# Designing a minibinder against Elongation factor 1-beta

Target sequence, Elongation factor 1-beta: MGMVAMTYKLNPNSEVEDINAESIAEAVKSLASDSYDIQAVDVKPLAFGLKFVQVHVVMSDKEGGLSDAFEEKMSLIHGVGEIEVLSMGLL

Starting minibinder sequence: SPKLSKKDVEFVVNEFLDANEELWDREGPTIFKNIARSDRYLRKFIEGFMAETAEKYGFELEAFDEEVYEILKNAFKKFVKRKLEELANQ

The two are predicted to dock like this:
């Protein structure tokens, strides 16, 4: 039974005035489900008091579309801009 | 009101560019593109640097006026342009 571990970097949406990395992290944690085993959600310093969110999640690789769906859910969180895949590993 | 000397401005600009080199190496280009795209977000980035630098080296924060801000903003935009050109030539 195959699983994939994804690490995401959630870039701030530069068009949003009141970006709150902690609120983004909480919203990501609420996406946990039977499909998405969220291993970690970290608020990391970027520079000069600015912050970003990094997400470690495990999901099944048996059917396509789980990562696309998770990425779409994260993209709808207020303040989330470009989402980068930092790593992808088959477990 | 306090003003940074020419020598102090040069020091501060060099500190800013060094920090940006380290940040680029650590986090990559996407965050820089996002910062450069929004004047409001770029101002937050630069004001954060000014506050941190004033505290670290004992400058009066008020000495970081709009002229210094514009110098740092121009340095940032030149930095990003240079790094993106280097990346495109790889």
């Amino acid at each position: 039974m195959g699983m994939v571990a994804m690490t995401y970097k959630l870039n701030p949406n530069s068009e949003v005035e009141d970006i709150n990395a902690e609120s983004i992290a909480e919203a990501v944690k609420s996406l946990a489900s039977d499909s998405y085993d969220i291993q970690a959600v970290d608020v990391k310093p970027l520079a000069f008091g600015l912050k970003f969110v990094q997400v470690h999640v495990v999901m099944s690789d048996k059917e396509g579309g789980l990562s696309d769906a998770f990425e779409e859910k994260m993209s709808l969180i207020h303040g989330v801009g470009e989402i980068e895949v930092l790593s992808m590993g088959l477990l | 009101s306090p003003k940074l000397s020419k020598k102090d401005v040069e020091f501060v600009v060099n500190e800013f560019l060094d920090a940006n080199e380290e940040l680029w190496d650590r986090e990559g280009p996407t965050i820089f593109k996002n910062i450069a795209r929004s004047d409001r977000y770029l101002r937050k980035f630069i004001e954060g640097f000014m506050a941190e630098t004033a505290e670290k080296y004992g400058f009066e924060l008020e000495a970081f006026d709009e002229e210094v801000y514009e110098i740092l903003k121009n340095a940032f935009k030149k930095f990003v342009k240079r790094k993106l050109e280097e990346l495109a030539n790889q």

All structures and changes in binding described here were predicted by computation, and none was measured.

## The target's Phe48 loop and nearby leucines

The first design put methionine in place of Phe45, a residue on binder helix 3 that rested against target Phe48 and Leu50. With this swap, predicted binding went down relative to the starting sequence, which remained the incumbent, the best design so far. The variant could not be placed reliably on the target. A flexible methionine probably could not reproduce the broad, rigid surface that the ring offered to these two hydrophobic residues.

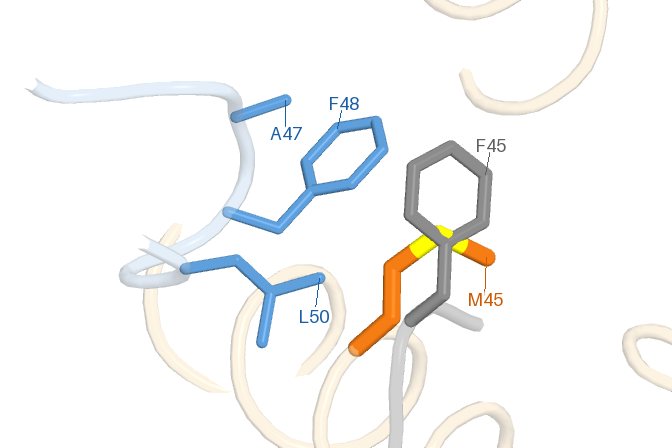
Methionine (orange) in place of binder Phe45 (gray), with target Ala47, Phe48 and Leu50 in blue. These views use one predicted model apiece and draw its polar contacts as dashes; a bond that most other predictions lack is treated as absent in the text.

The next design had valine in place of Ile31, which lay on binder helix 2 against target Leu46. Computed binding placed it above the incumbent, and the valine was carried forward. Val31 still touched Leu46, while binder Tyr41 lost its contact with target Pro12. The contacts did not explain the gain, though a side chain one carbon smaller may have fitted more comfortably.

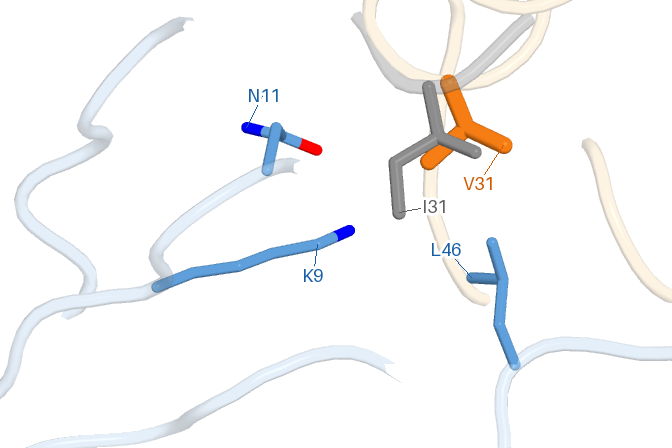
Valine in place of binder Ile31, near target Lys9, Asn11 and Leu46.

On binder helix 1, tyrosine was tried in place of Ala19, whose methyl group met target Phe48. The swap was predicted to make a far looser binder than the incumbent. No dependable bound arrangement emerged. The space beside Phe48 was probably too tight for an added aromatic ring.

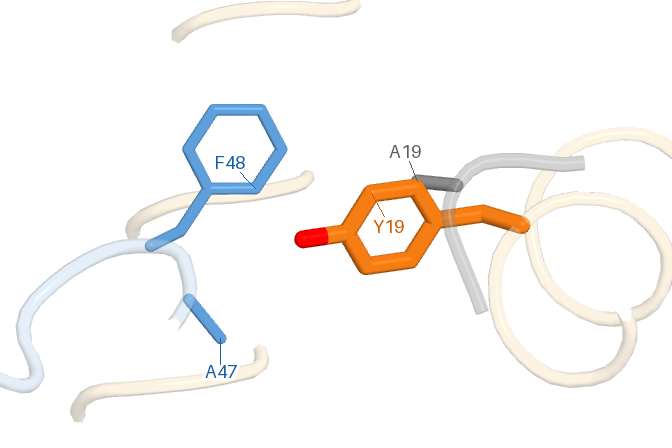
Tyrosine in place of binder Ala19, beside target Ala47 and Phe48.

Alanine in place of Lys44 shortened a side chain on binder helix 3 that had leaned on target Leu50. Predicted binding stayed about flat, and the incumbent kept its lysine. Ala44 only grazed Leu50, which suggested that the contact made by the longer side chain had contributed little.

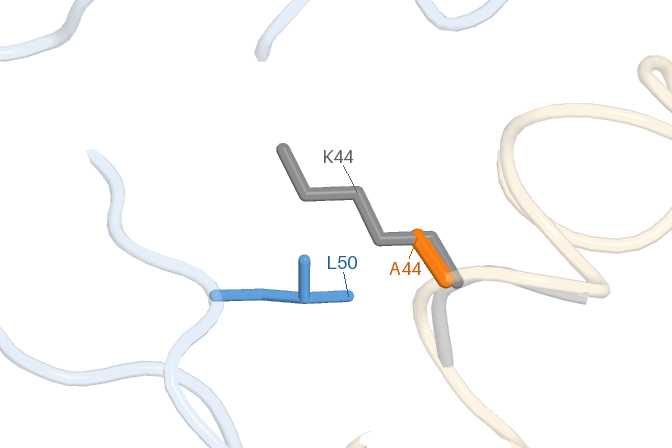
Alanine in place of binder Lys44, next to target Leu50.

Two swaps on binder helix 3 came together: tryptophan in place of Phe49 and lysine in place of Glu52. Both original residues touched target Phe48. The prediction placed this design far below the incumbent. Trp49 still reached Phe48, but Lys52 made no consistent contact with the target. The larger ring, the charge reversal or the lost contact could each have been costly, and their effects could not be separated.

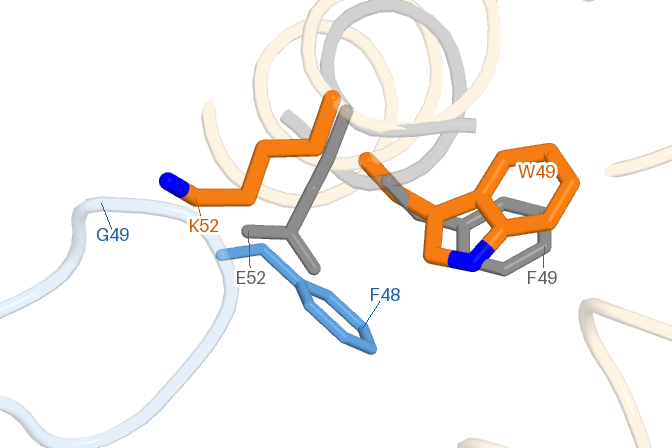
Tryptophan in place of binder Phe49 and lysine in place of Glu52, with target Phe48 and Gly49.

## Binder helix 2 at target Glu82, Glu84 and Ser14

Another design combined leucine in place of Thr30 with aspartate in place of Asn34, both on binder helix 2. Thr30 had rested against target Glu82 and Glu84. Asn34 had hydrogen-bonded to the backbone of target Pro12 and Ser14 and to the Ser14 side chain. Together the swaps were expected to give a much looser binder than the incumbent.

Leu30 touched only Glu82, and Asp34 kept only a hydrogen bond from its own backbone to Ser14, although binder Tyr41 regained target Pro12. Aspartate lacks the amide group that lets asparagine donate to backbone carbonyls, a plausible cause of the drop, but the leucine may have shared the blame.

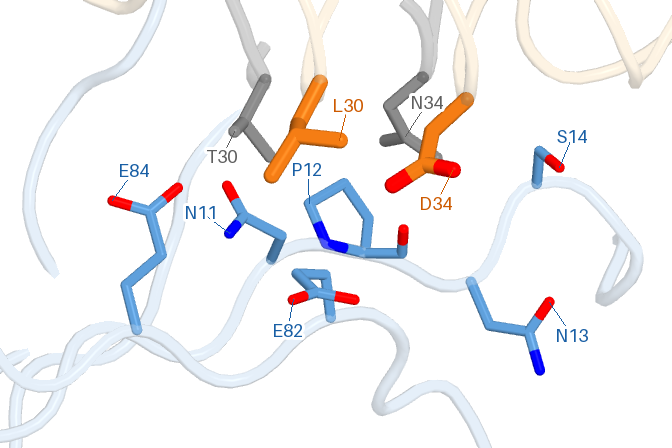
Aspartate in place of binder Asn34 and leucine in place of Thr30, with target Pro12, Ser14, Glu82 and Glu84.

Isoleucine was then tried alone in place of binder Thr30, the neighbor of target Glu82 and Glu84. Predicted binding rose, and this design, carrying Ile30 and Val31, became the incumbent. Ile30 retained both glutamate contacts. Like threonine and unlike leucine, isoleucine branches close to the backbone, so it may have preserved the fit while offering more nonpolar surface to the glutamates' carbon stems.

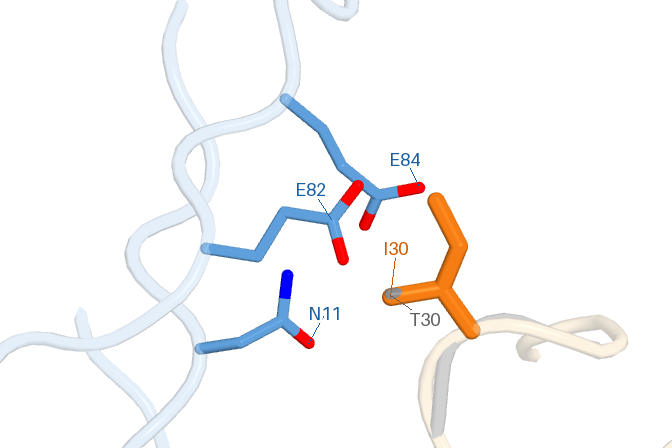
Isoleucine in place of binder Thr30, facing target Asn11, Glu82 and Glu84.

## Around target Leu46, Ala47 and Phe48

Tryptophan in place of Leu23 enlarged a side chain on binder helix 1 that sat against target Ala47. Modelled binding put the design far below the incumbent. Its position on the target was uncertain, so no new contacts could be assigned. The bulky indole probably did not fit where the helix passed Ala47.

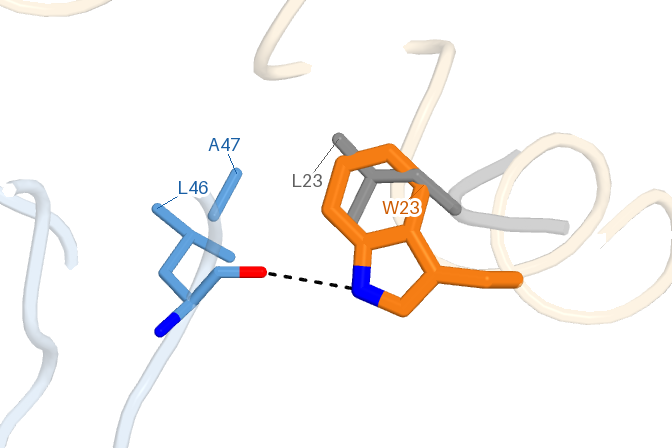
Tryptophan in place of binder Leu23, by target Leu46 and Ala47.

The following design put valine in place of binder Phe45, whose ring lay against target Phe48 and Leu50. It was predicted to bind far more loosely than the incumbent. Val45 still touched both residues. Elsewhere, binder Arg37 gained a salt bridge with target Glu15, and binder Arg40 a hydrogen bond to the backbone of target Ser14. These contacts did not account for the loss, but the methionine and valine results together suggested that this site needed the full surface of an aromatic ring.

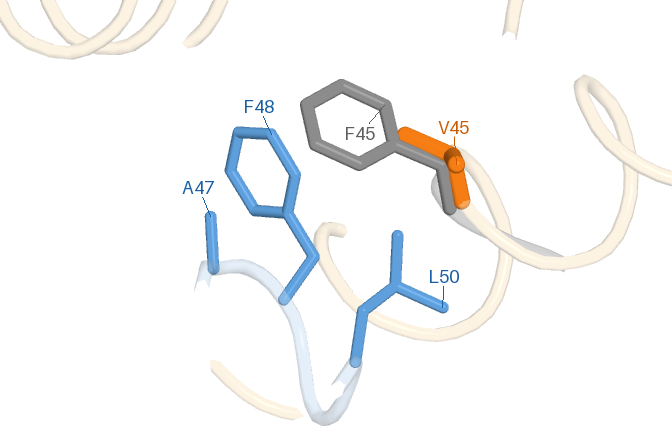
Valine in place of binder Phe45, with target Ala47, Phe48 and Leu50.

Leucine went in place of Ala19, the small residue on binder helix 1 that touched target Phe48. Computed binding fell relative to the incumbent. Leu19 kept the Phe48 contact, so the problem was probably crowding. The penalty was milder than with the larger tyrosine, consistent with a position that had little room to spare.

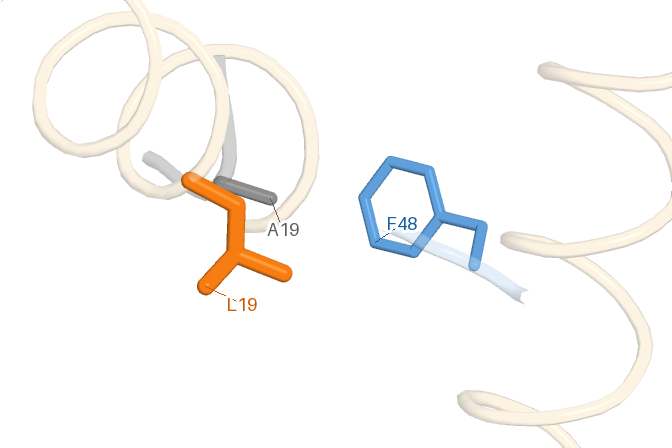
Leucine in place of binder Ala19, against target Phe48.

Methionine in place of Phe49 was paired with leucine in place of Glu52, changing two residues on binder helix 3 that bordered target Phe48. In predicted binding, the pair ranked far below the incumbent. Both new side chains reached Phe48, as did binder Phe16, and binder Tyr41 picked up target Pro12. The added contacts left the drop unexplained. Both designs that altered positions 49 and 52 fared badly, hinting that the original pair suited the site, without showing which member mattered more.

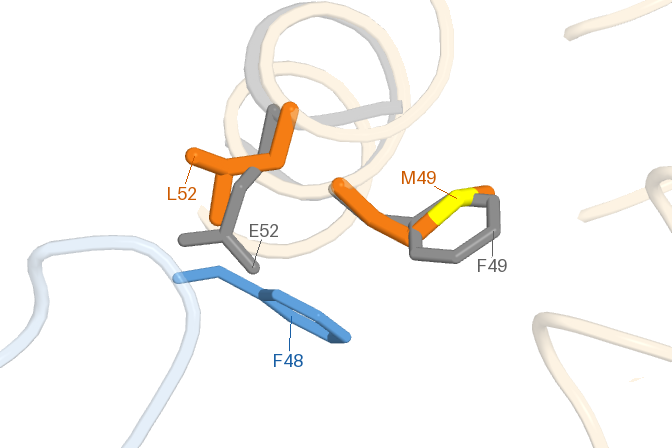
Methionine in place of binder Phe49 and leucine in place of Glu52, around target Phe48.

The next design carried tryptophan in place of Glu27 on binder helix 1 and methionine in place of Ser38 in a binder loop. Glu27 had formed a salt bridge with target Lys9 and touched target Leu46. Ser38 had nestled against target Ser14 and hydrogen-bonded to its backbone. The swaps were modelled as giving a much looser binder than the incumbent. No trustworthy complex was obtained. Each swap replaced a polar partner with a larger, mostly nonpolar group, so either could have disrupted the interface.

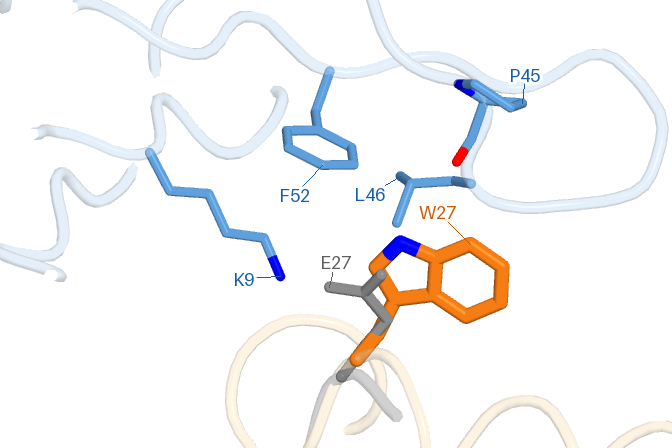
Tryptophan in place of binder Glu27, near target Lys9, Pro45, Leu46 and Phe52.

Valine in place of Leu23 shortened the binder side chain next to target Ala47. Predicted binding dropped against the incumbent. Val23 still met Ala47, the backbone of binder Glu27 gained a hydrogen bond to target Lys9, and binder Tyr41 touched target Pro12. However, binder Asn34 lost its bond to the backbone of target Ser14. With both larger and smaller replacements disfavored, leucine may have set the spacing between the two proteins here.

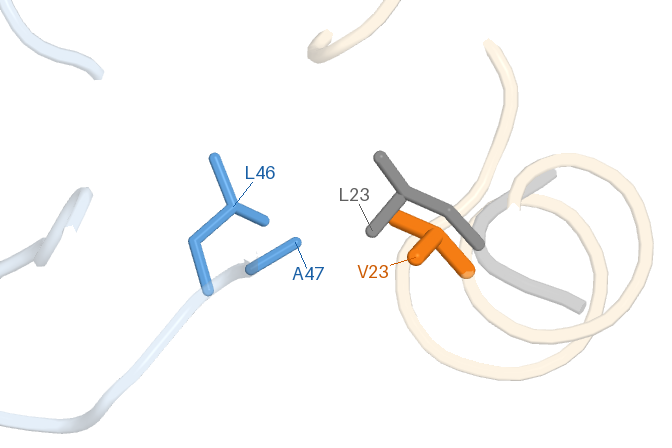
Valine in place of binder Leu23, by target Leu46 and Ala47.

Leucine in place of binder Ala19 appeared again, now with arginine in place of binder Val31. The old residues had touched target Phe48 and Leu46, respectively. The computed ranking put this design far below the incumbent, and its bound position could not be established. Leucine alone had cost less against the same incumbent, so arginine probably added to the damage by bringing a long, charged side chain into a snug hydrophobic contact.

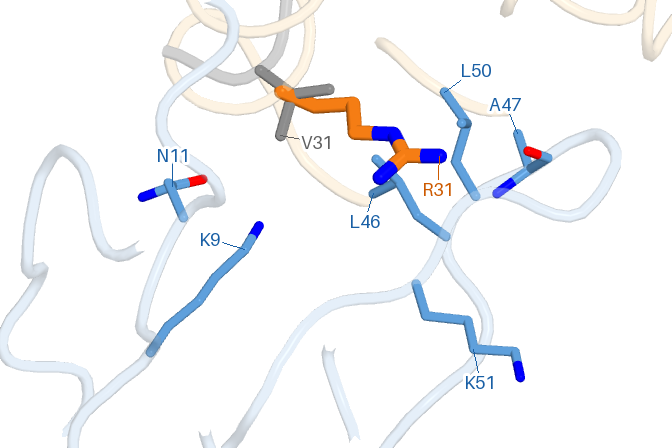
Arginine in place of binder Val31, with the variant overlaid on the earlier design's pose, near target Lys9, Asn11, Leu46 and Leu50.

## The target's Ser14 and Glu15 loop

Glutamine was tried in place of Arg37, which lay on binder helix 2 and only brushed target Ser14 and Glu15. The swap was predicted to leave the binder far looser than the incumbent. Yet Gln37 hydrogen-bonded to Ser14, binder Arg40 gained a bond to the Ser14 backbone, and binder Tyr41 reached target Pro12. Those gains offered no explanation. One possibility was that a positive charge helped near acidic Glu15 even without a steady salt bridge.

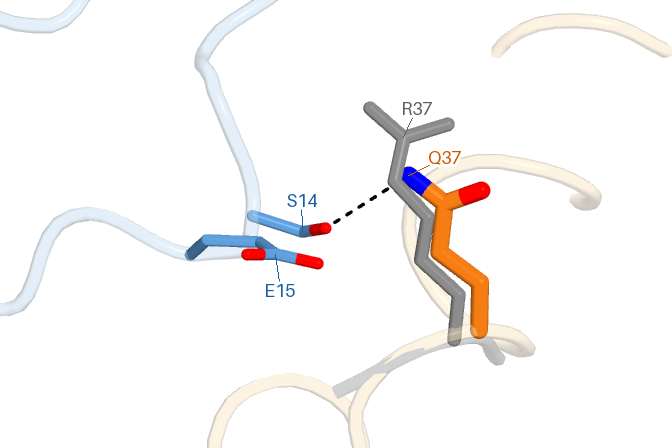
Glutamine in place of binder Arg37, beside target Ser14 and Glu15.

On binder helix 3, glycine in place of Arg40 came with phenylalanine in place of Glu52. Arg40 had rested on target Glu17, and Glu52 on target Phe48. Modelled binding fell sharply relative to the incumbent.

Gly40 had no lasting target contact, while Phe52 stayed against Phe48. Binder Ile30 and Phe45 gained contacts with target Asn11 and Ala47, respectively, and binder Arg37 formed a salt bridge with target Glu82. Meanwhile binder Ala19 lost Phe48, and binder Arg26 and Asn34 lost their respective hydrogen bonds to the backbone of target Leu46 and Pro12. Such scattered changes suggested that the binder had shifted, perhaps because glycine loosened the helix or the new ring crowded Phe48.

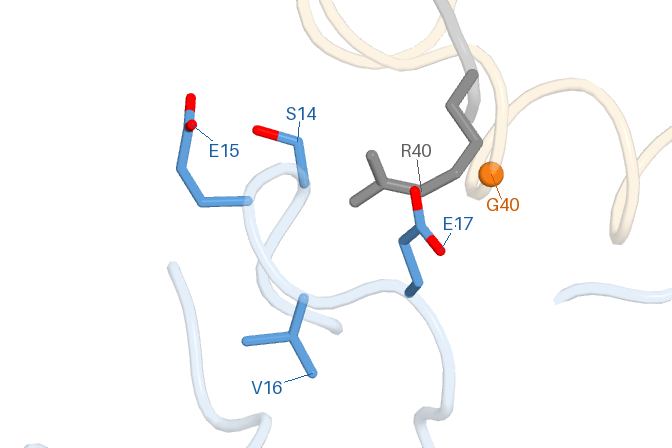
Glycine in place of binder Arg40, with target Ser14, Glu15, Val16 and Glu17.

Another binder design had lysine in place of Arg37 and serine in place of Arg40. The first arginine had skimmed target Ser14 and Glu15, and the second had touched target Glu17. Predicted binding placed the design above the incumbent, and both swaps joined Ile30 and Val31. Lys37 settled against Glu15, while Ser40 made no regular contact with the target. Unlike glutamine, lysine kept a positive charge beside this acidic loop, which may have helped, but neither swap was tested alone.

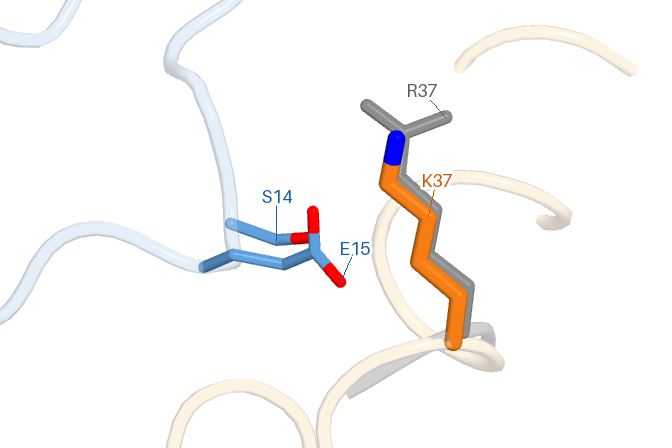
Lysine in place of binder Arg37, beside target Ser14 and Glu15.

Glutamine in place of Asn34 lengthened the binder amide that hydrogen-bonded to target Pro12 and Ser14. The change was expected to produce a looser binder than the incumbent, and it was not kept. Gln34 maintained the bonds to Ser14 but lost the one to the Pro12 backbone. Binder Leu23, Glu27 and Ile30 gained contacts with target Leu46, Lys9 and Asn11, respectively. Aspartate had also lost the Pro12 bond, suggesting that it depended on both the length of asparagine and its donor group.

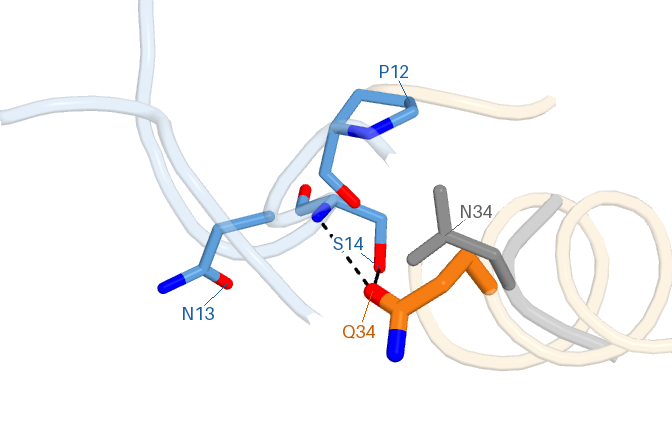
Glutamine in place of binder Asn34, with target Pro12, Asn13 and Ser14.

## The whole interface

The best design overall had isoleucine in place of Thr30, valine in place of Ile31, lysine in place of Arg37 and serine in place of Arg40. Its predicted binding was far better than that of the starting design, and its interface was modelled with confidence.

Final minibinder sequence: SPKLSKKDVEFVVNEFLDANEELWDREGPIVFKNIAKSDSYLRKFIEGFMAETAEKYGFELEAFDEEVYEILKNAFKKFVKRKLEELANQ

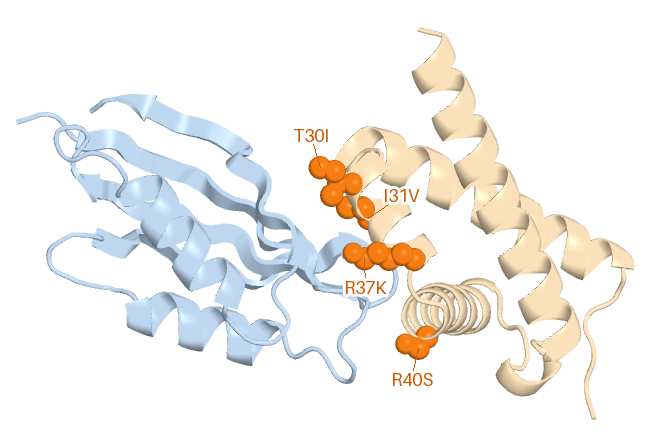
The final complex, with the target in pale blue, the binder in pale orange and the side chains that differ from the start as orange spheres.

The predictions favored a closely fitted hydrophobic surface around target Leu46, Ala47, Phe48 and Leu50. On the binder, this meant a small alanine at 19, a medium-sized leucine at 23, a compact valine at 31 and an aromatic phenylalanine at 45. Binder Phe49 and Glu52 were best left as they were, although neither was changed alone, while Lys44 could be shortened with little effect.

At the polar sites, the predictions favored binder Asn34 for bonding to target Pro12 and Ser14, the branched Ile30 against target Glu82 and Glu84, and apparently a positive charge at binder position 37 near target Glu15. The best design also retained binder Glu27 paired with target Lys9, hydrogen bonds from binder Arg26 and Ser38 to the target backbone, and binder Tyr41 against target Ser14, Ile19 and Leu50. It needed no contact from binder position 40.

The predictions argued against extra bulk at binder positions 19 and 23, a shorter side chain at 23, a long charged one at 31, a longer amide at 34 and loss of the ring at 45. They appeared to favor fit and suitable chemistry over added contacts, since several designs gained contacts and were still predicted to bind more weakly.